The target was a bacterial methylated-DNA--protein-cysteine methyltransferase.

Target sequence: MAAVRITDFQRRVYAAVSRVPPGRVTTYGALAAHLGCGSARAVGQALRRNPFAPRVPCHRVIAASLHIGGFAGERAGAEVARKRALLAREGVRFRNGRLADAGRLHRFEGA

Starting nanobody, numbered sequentially along its chain: QVQLQESGGGLVQAGGSLRLSCAASGSISSLIAMGWYRQAPGKEREFVAAISFGGSTKYRDSVKGRFTISRDNAKNTVYLQMNSLKPEDTAVYYCAALDILRLGGDDYWGQGTQVTVSS

The predicted pose of the binder on its target:
Amino acid sequence: MAAVRITDFQRRVYAAVSRVPPGRVTTYGALAAHLGCGSARAVGQALRRNPFAPRVPCHRVIAASLHIGGFAGERAGAEVARKRALLAREGVRFRNGRLADAGRLHRFEGA
Amino acid sequence: QVQLQESGGGLVQAGGSLRLSCAASGSISSLIAMGWYRQAPGKEREFVAAISFGGSTKYRDSVKGRFTISRDNAKNTVYLQMNSLKPEDTAVYYCAALDILRLGGDDYWGQGTQVTVSS
Repeated sequence: MAAVRITDFQRRVYAAVSRVPPGRVTTYGALAAHLGCGSARAVGQALRRNPFAPRVPCHRVIAASLHIGGFAGERAGAEVARKRALLAREGVRFRNGRLADAGRLHRFEGA
Repeated sequence: QVQLQESGGGLVQAGGSLRLSCAASGSISSLIAMGWYRQAPGKEREFVAAISFGGSTKYRDSVKGRFTISRDNAKNTVYLQMNSLKPEDTAVYYCAALDILRLGGDDYWGQGTQVTVSS
């Protein structure tokens, strides 16, 4: 499909995050581990460049500390508020900036 | 499974217009792009236009300025507005959809709709 120009790494990241269902979240590190990638930063960069949000649900990826983290290249302000709103619509809540319910964490199946 | 249903094809005189529609149904939550290909008799299938879920568009050079692709996210439908049609645009037009989860990157395909442009 000629309108879709993404790297193989971006494709792998987007396919993996697309398996995180509404109402669940994962972390940059867990996603990197699932992909066999040694860099959560590289995963984060691929998610910031996501041209298919929110259908490819990069908003469902949070920091390892369980803080909401950044969104669309921003760590505060309007984009983080939008991430919080998207997650809230899916029933995902934060208390004192941290994920309120650790049961919302998505577990990737081993490969 | 994803089903793609095309409509809007037909016979039109050169210089005329047609609007093709493609509705997607089924397991569509992971579709990231939709578009149109065409195949004239004895020719290879060729790319016409595509639109990504983020709104990015791409066109075959020979249709730029005459054709416009658009989408309605609420209905999971893409449209191809075809203006200033030429006899060379005569083909079966196929809708295609790309699923981020599908291994190998194979597209889903519709059944096709005939477009015939008379001189």

All structures and binding effects described here were computed, and none was measured.

Round 1 swapped S to I at position 52, in the binder's CDR2, and was predicted to be helpful. The serine had only grazed target A3 and F52, whereas isoleucine packed against target V4 and F52, nonpolar residues that probably suited a larger hydrophobic partner. Nearby, binder Y37 and G54 gained hydrogen bonds to the backbone of target A2 and P51, respectively, while some packing on target M1 and A2 was lost. This variant became the current lead.

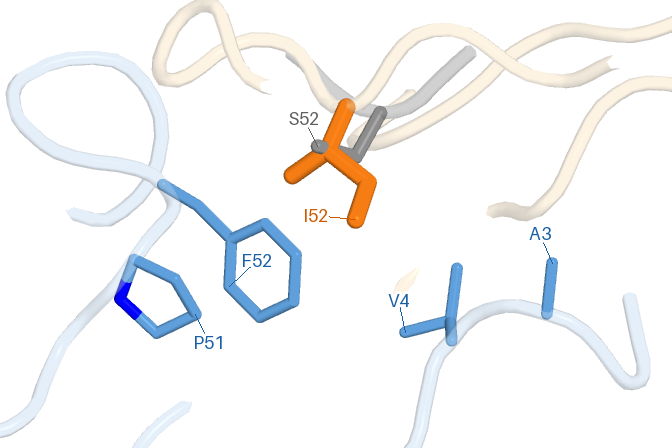
S to I at position 52, with the old side chain gray, the new one orange and target A3, V4, P51 and F52 blue. In every panel, a dashed line is a polar contact in that particular model; the text goes by what most predictions agree on, which may be fewer bonds.

Round 2 combined I to A at position 52, A to L at position 97 and L to V at position 101, and was strongly disfavored by the calculation. No reliable binding pose emerged. Shortening binder I52 and L101 may have removed useful packing, the latter against target A15 and R19, but the swaps could not be judged separately.

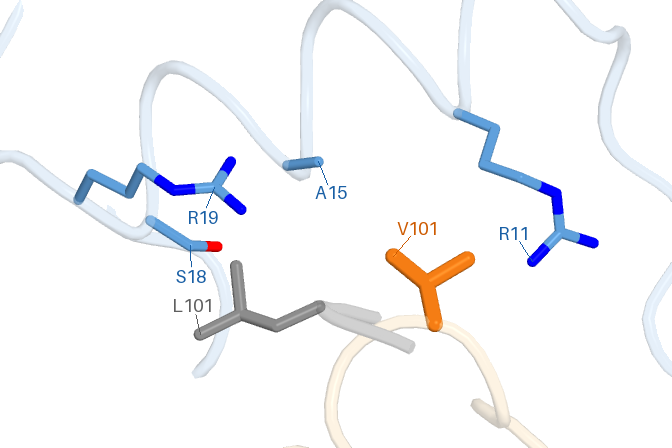
L to V at position 101, overlaid on the earlier pose beside target R11, A15, S18 and R19.

In round 3, I to W at position 28, S to D at position 29 and A to L at position 97 gave a much poorer predicted binder. Binder I28 had bonded to target R55 through its backbone, while S29 and A97 had made only glancing contact. The new complex was too uncertain to reveal a cause.

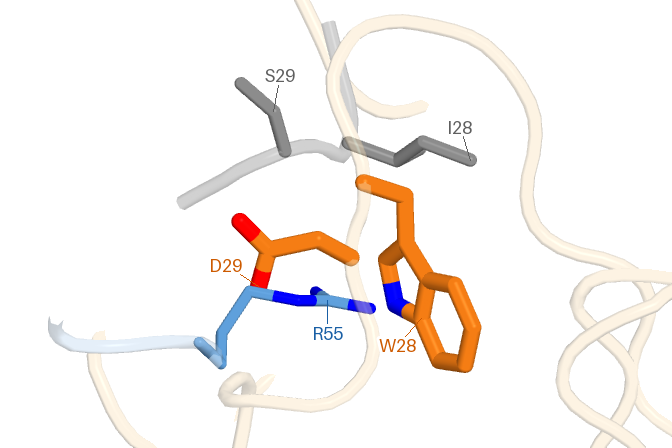
S to D at position 29 and I to W at position 28, overlaid on the earlier pose near target R55.

Round 4 tried I to W at position 28, L to W at position 31 and M to V at position 34, a set predicted to be very damaging. Binder positions 28 and 31 had both held target R55 by backbone hydrogen bonds. Two bulky rings may have disturbed the shape of CDR1, although the variant could not be placed with confidence.

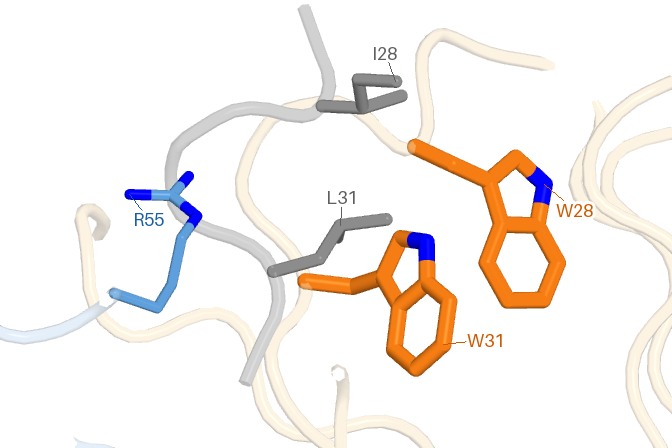
L to W at position 31 and I to W at position 28, near target R55.

Swapping I to S at position 52, K to T at position 58 and D to A at position 107 in round 5 was expected to reduce affinity. The pose was uncertain, but all three original residues had contacted the target's N-terminal segment: binder I52 at V4, K58 at A3, and D107 at M1, including a hydrogen bond to its backbone.

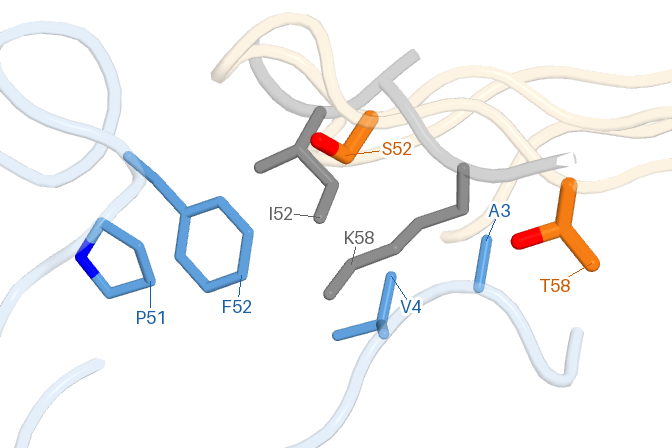
I to S at position 52 and K to T at position 58, with target A3, V4, P51 and F52.

Round 6 brought L to F at position 31, A to V at position 97 and I to L at position 100, and was predicted to be very harmful. Binder I100 had rested against target R11, Y14 and A15. Leucine branches differently and might have fitted less well, but there was no dependable pose to confirm this.

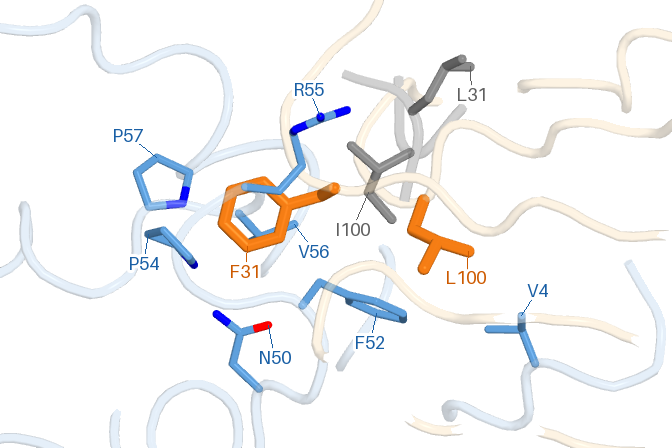
I to L at position 100 and L to F at position 31, overlaid on the earlier pose near target V4, F52, R55 and V56.

Round 7 made the swaps L to I at position 31, I to V at position 32 and L to D at position 98, and was favored by the calculation. The two CDR1 positions kept their contacts with target R55 and F52. Binder D98 gave up leucine's packing on target V4, stayed against M1 and formed a salt bridge with R11. That charge pairing was a plausible source of the gain, though it was not tested alone. Binder L103 also reached target R12, while binder G54 lost its hydrogen bond. All three swaps entered the current lead.

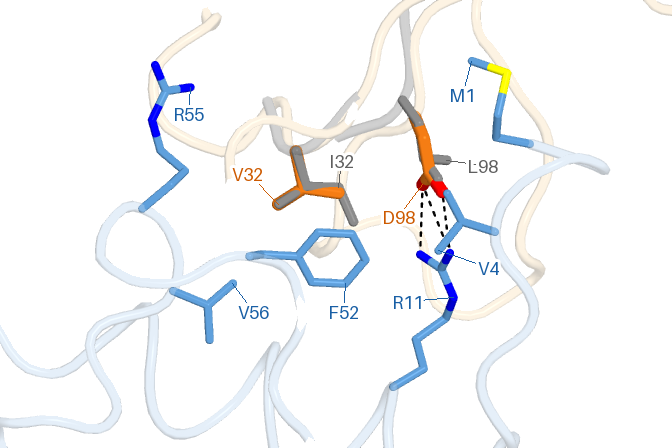
L to D at position 98 and I to V at position 32, with target M1, V4, R11 and F52.

In round 8, V to L at position 32, K to E at position 58 and I to T at position 100 were expected to reduce affinity sharply. The complex could not be modelled confidently. Binder I100 had lain against target R11, Y14 and V56, a largely nonpolar contact that a smaller, polar threonine may have served poorly.

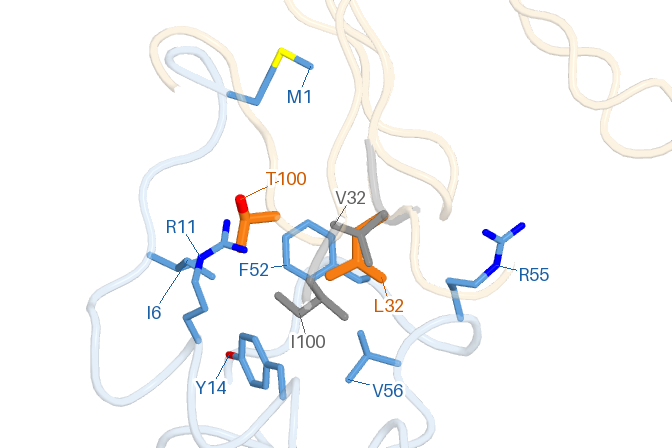
I to T at position 100 and V to L at position 32, overlaid on the earlier pose near target R11, Y14, F52 and V56.

Round 9, with I to L at position 31, I to T at position 52 and K to E at position 58, produced a poorer predicted binder. Each swapped residue kept its partners, so local contacts did not explain the result. The losses appeared in CDR3, where the backbones of binder D99 and R102 no longer bonded to target R11, and binder L103 left target R12.

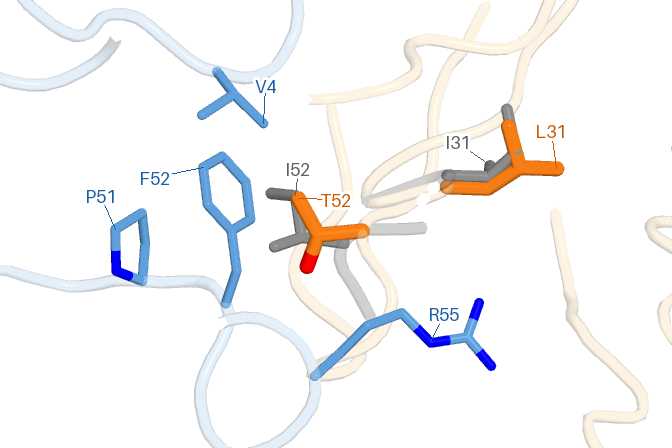
I to T at position 52 and I to L at position 31, with target V4, P51, F52 and R55.

Round 10 joined F to L at position 53, G to L at position 54 and A to V at position 96, and was predicted to be harmful. The ring of binder F53 had packed against target R55, which leucine hardly reached, consistent with arginine's liking for aromatic faces. The other two positions remained marginal contacts. Binder K58 also came close to the like-charged target R5, and binder L103 lost target R12.

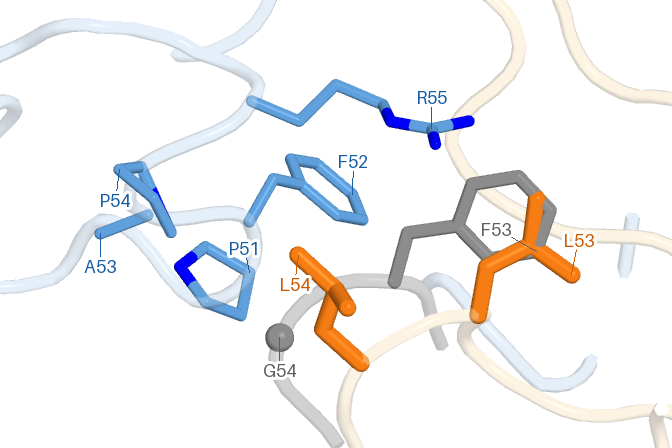
G to L at position 54 and F to L at position 53, with target P51 through R55.

Round 11 introduced I to T at position 28, F to Y at position 53 and G to N at position 104, together predicted to be advantageous. Binder T28 kept the backbone hydrogen bond to target R55, and binder Y53 kept the ring packing, while position 104 still had no steady contact. Binder R71, however, no longer sat near target R55, so relief of repulsion between positive charges may have helped. The current lead took on all three swaps.

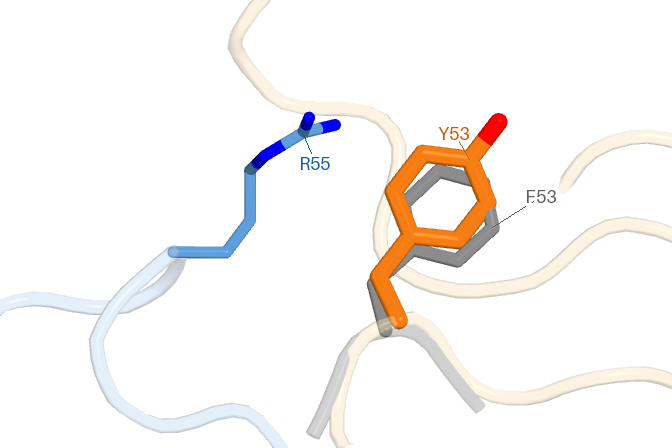
F to Y at position 53, beside target R55.

Y to F at position 53, R to S at position 102 and G to N at position 105 made up round 12, which the calculation strongly disfavored. Binder N105 gained packing and a hydrogen bond with target R11, but position 102 lost its backbone bond to that residue. Binder L103 also left target R12, and binder R71 again approached target R55. These costs apparently outweighed the new contact.

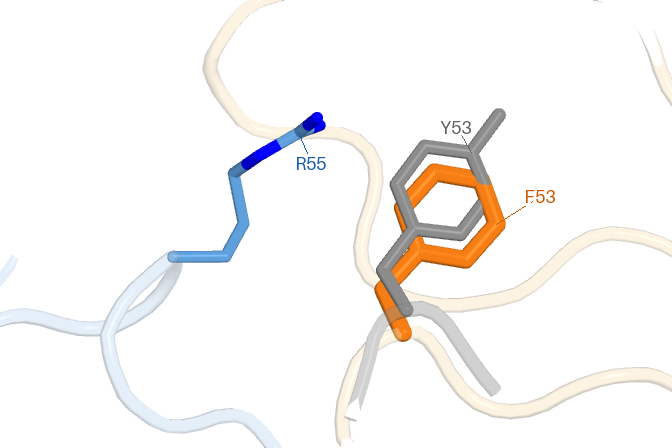
Y to F at position 53, beside target R55.

Round 13 tested S to D at position 29, V to Y at position 32 and A to M at position 50, and was predicted to be highly damaging. The small binder residues V32 and A50 had fitted against target F52 and M1, respectively. Larger replacements may have crowded these sites, though no trustworthy pose was available to show it.

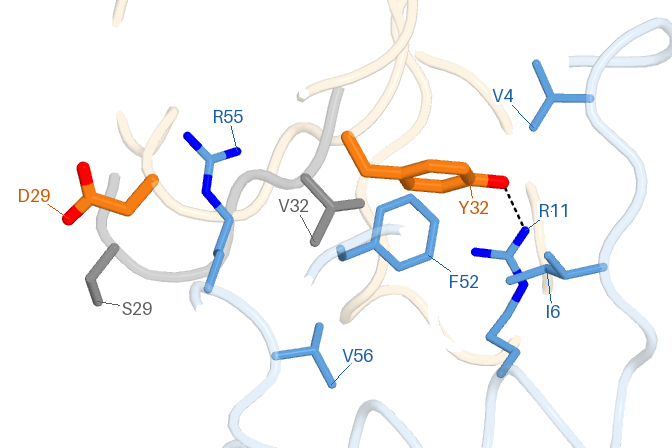
V to Y at position 32 and S to D at position 29, with target V4, F52, R55 and V56.

In round 14, I to L at position 31, Y to F at position 53 and D to L at position 98 yielded a far poorer predicted binder. Binder L98 recovered packing on target V4 at the price of the salt bridge to R11, and binder R71 returned to the vicinity of target R55. Binder A50, L101 and L103 also lost contacts. The pattern supported a role for charge at both arginines without isolating either.

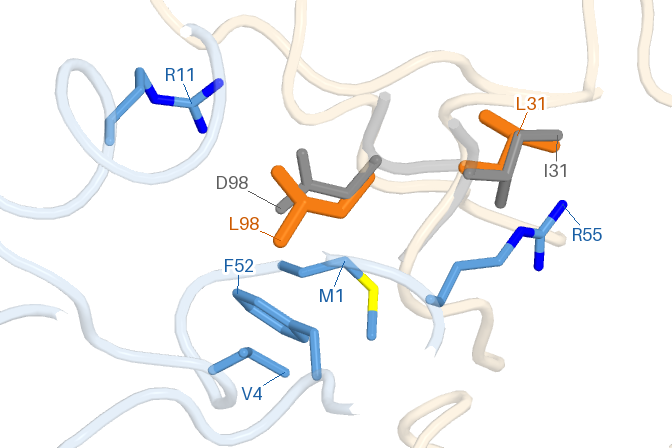
D to L at position 98 and I to L at position 31, with target M1, V4, R11 and R55.

Round 15 made a single swap, I to V at position 100, which was expected to reduce affinity. Isoleucine had touched target R11, Y14, A15 and V56, whereas valine retained only Y14. One extra carbon seemed to provide the reach needed to span this patch.

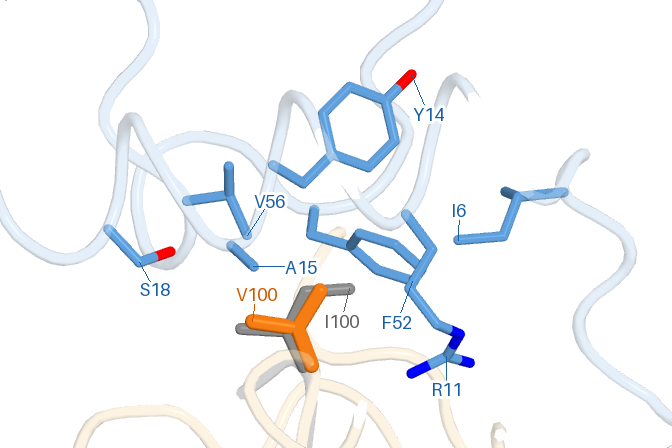
I to V at position 100, with target R11, Y14, A15 and V56.

Round 16 combined T to K at position 28, D to E at position 99 and G to E at position 105, and was predicted to be very harmful. The backbones of binder T28 and D99 had bonded to target R55 and R11, respectively. With the variant's placement uncertain, the contacts offered no explanation.

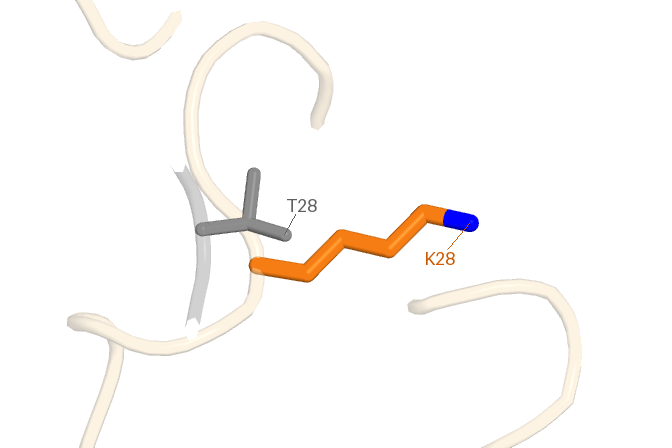
T to K at position 28, with no target residue near enough to be drawn.

The best design overall came from round 11 and carried the swaps of rounds 1, 7 and 11. It was a far better predicted binder than the start, with an interface modelled at moderate confidence.

Final sequence: QVQLQESGGGLVQAGGSLRLSCAASGSTSSIVAMGWYRQAPGKEREFVAAIIYGGSTKYRDSVKGRFTISRDNAKNTVYLQMNSLKPEDTAVYYCAADDILRLNGDDYWGQGTQVTVSS

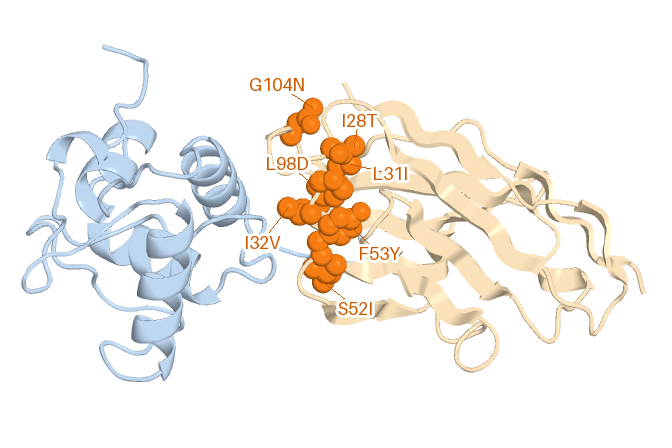
The whole final complex, with the target pale blue, the binder pale orange and side chains that differ from the start as orange spheres.

The predictions favored isoleucine at binder position 52, against target V4 and F52, and at position 100, against target R11, Y14, A15 and V56. Only these two preferences rested on single swaps. Grouped swaps pointed to an acidic residue at binder position 98 for target R11, an aromatic ring, preferably tyrosine, at 53 for target R55, and compact side chains at 32 and 50. The favored pose also used backbone hydrogen bonds from binder positions 28 and 31 to target R55 and from 99 and 102 to target R11. Binder L101 and L103 lay along the target helix, while binder Y37 and D107 held the target's N-terminus. The calculation disfavored shortening binder I100, along with combinations that put bulky aromatics in CDR1 or brought positive charges near the target's arginines.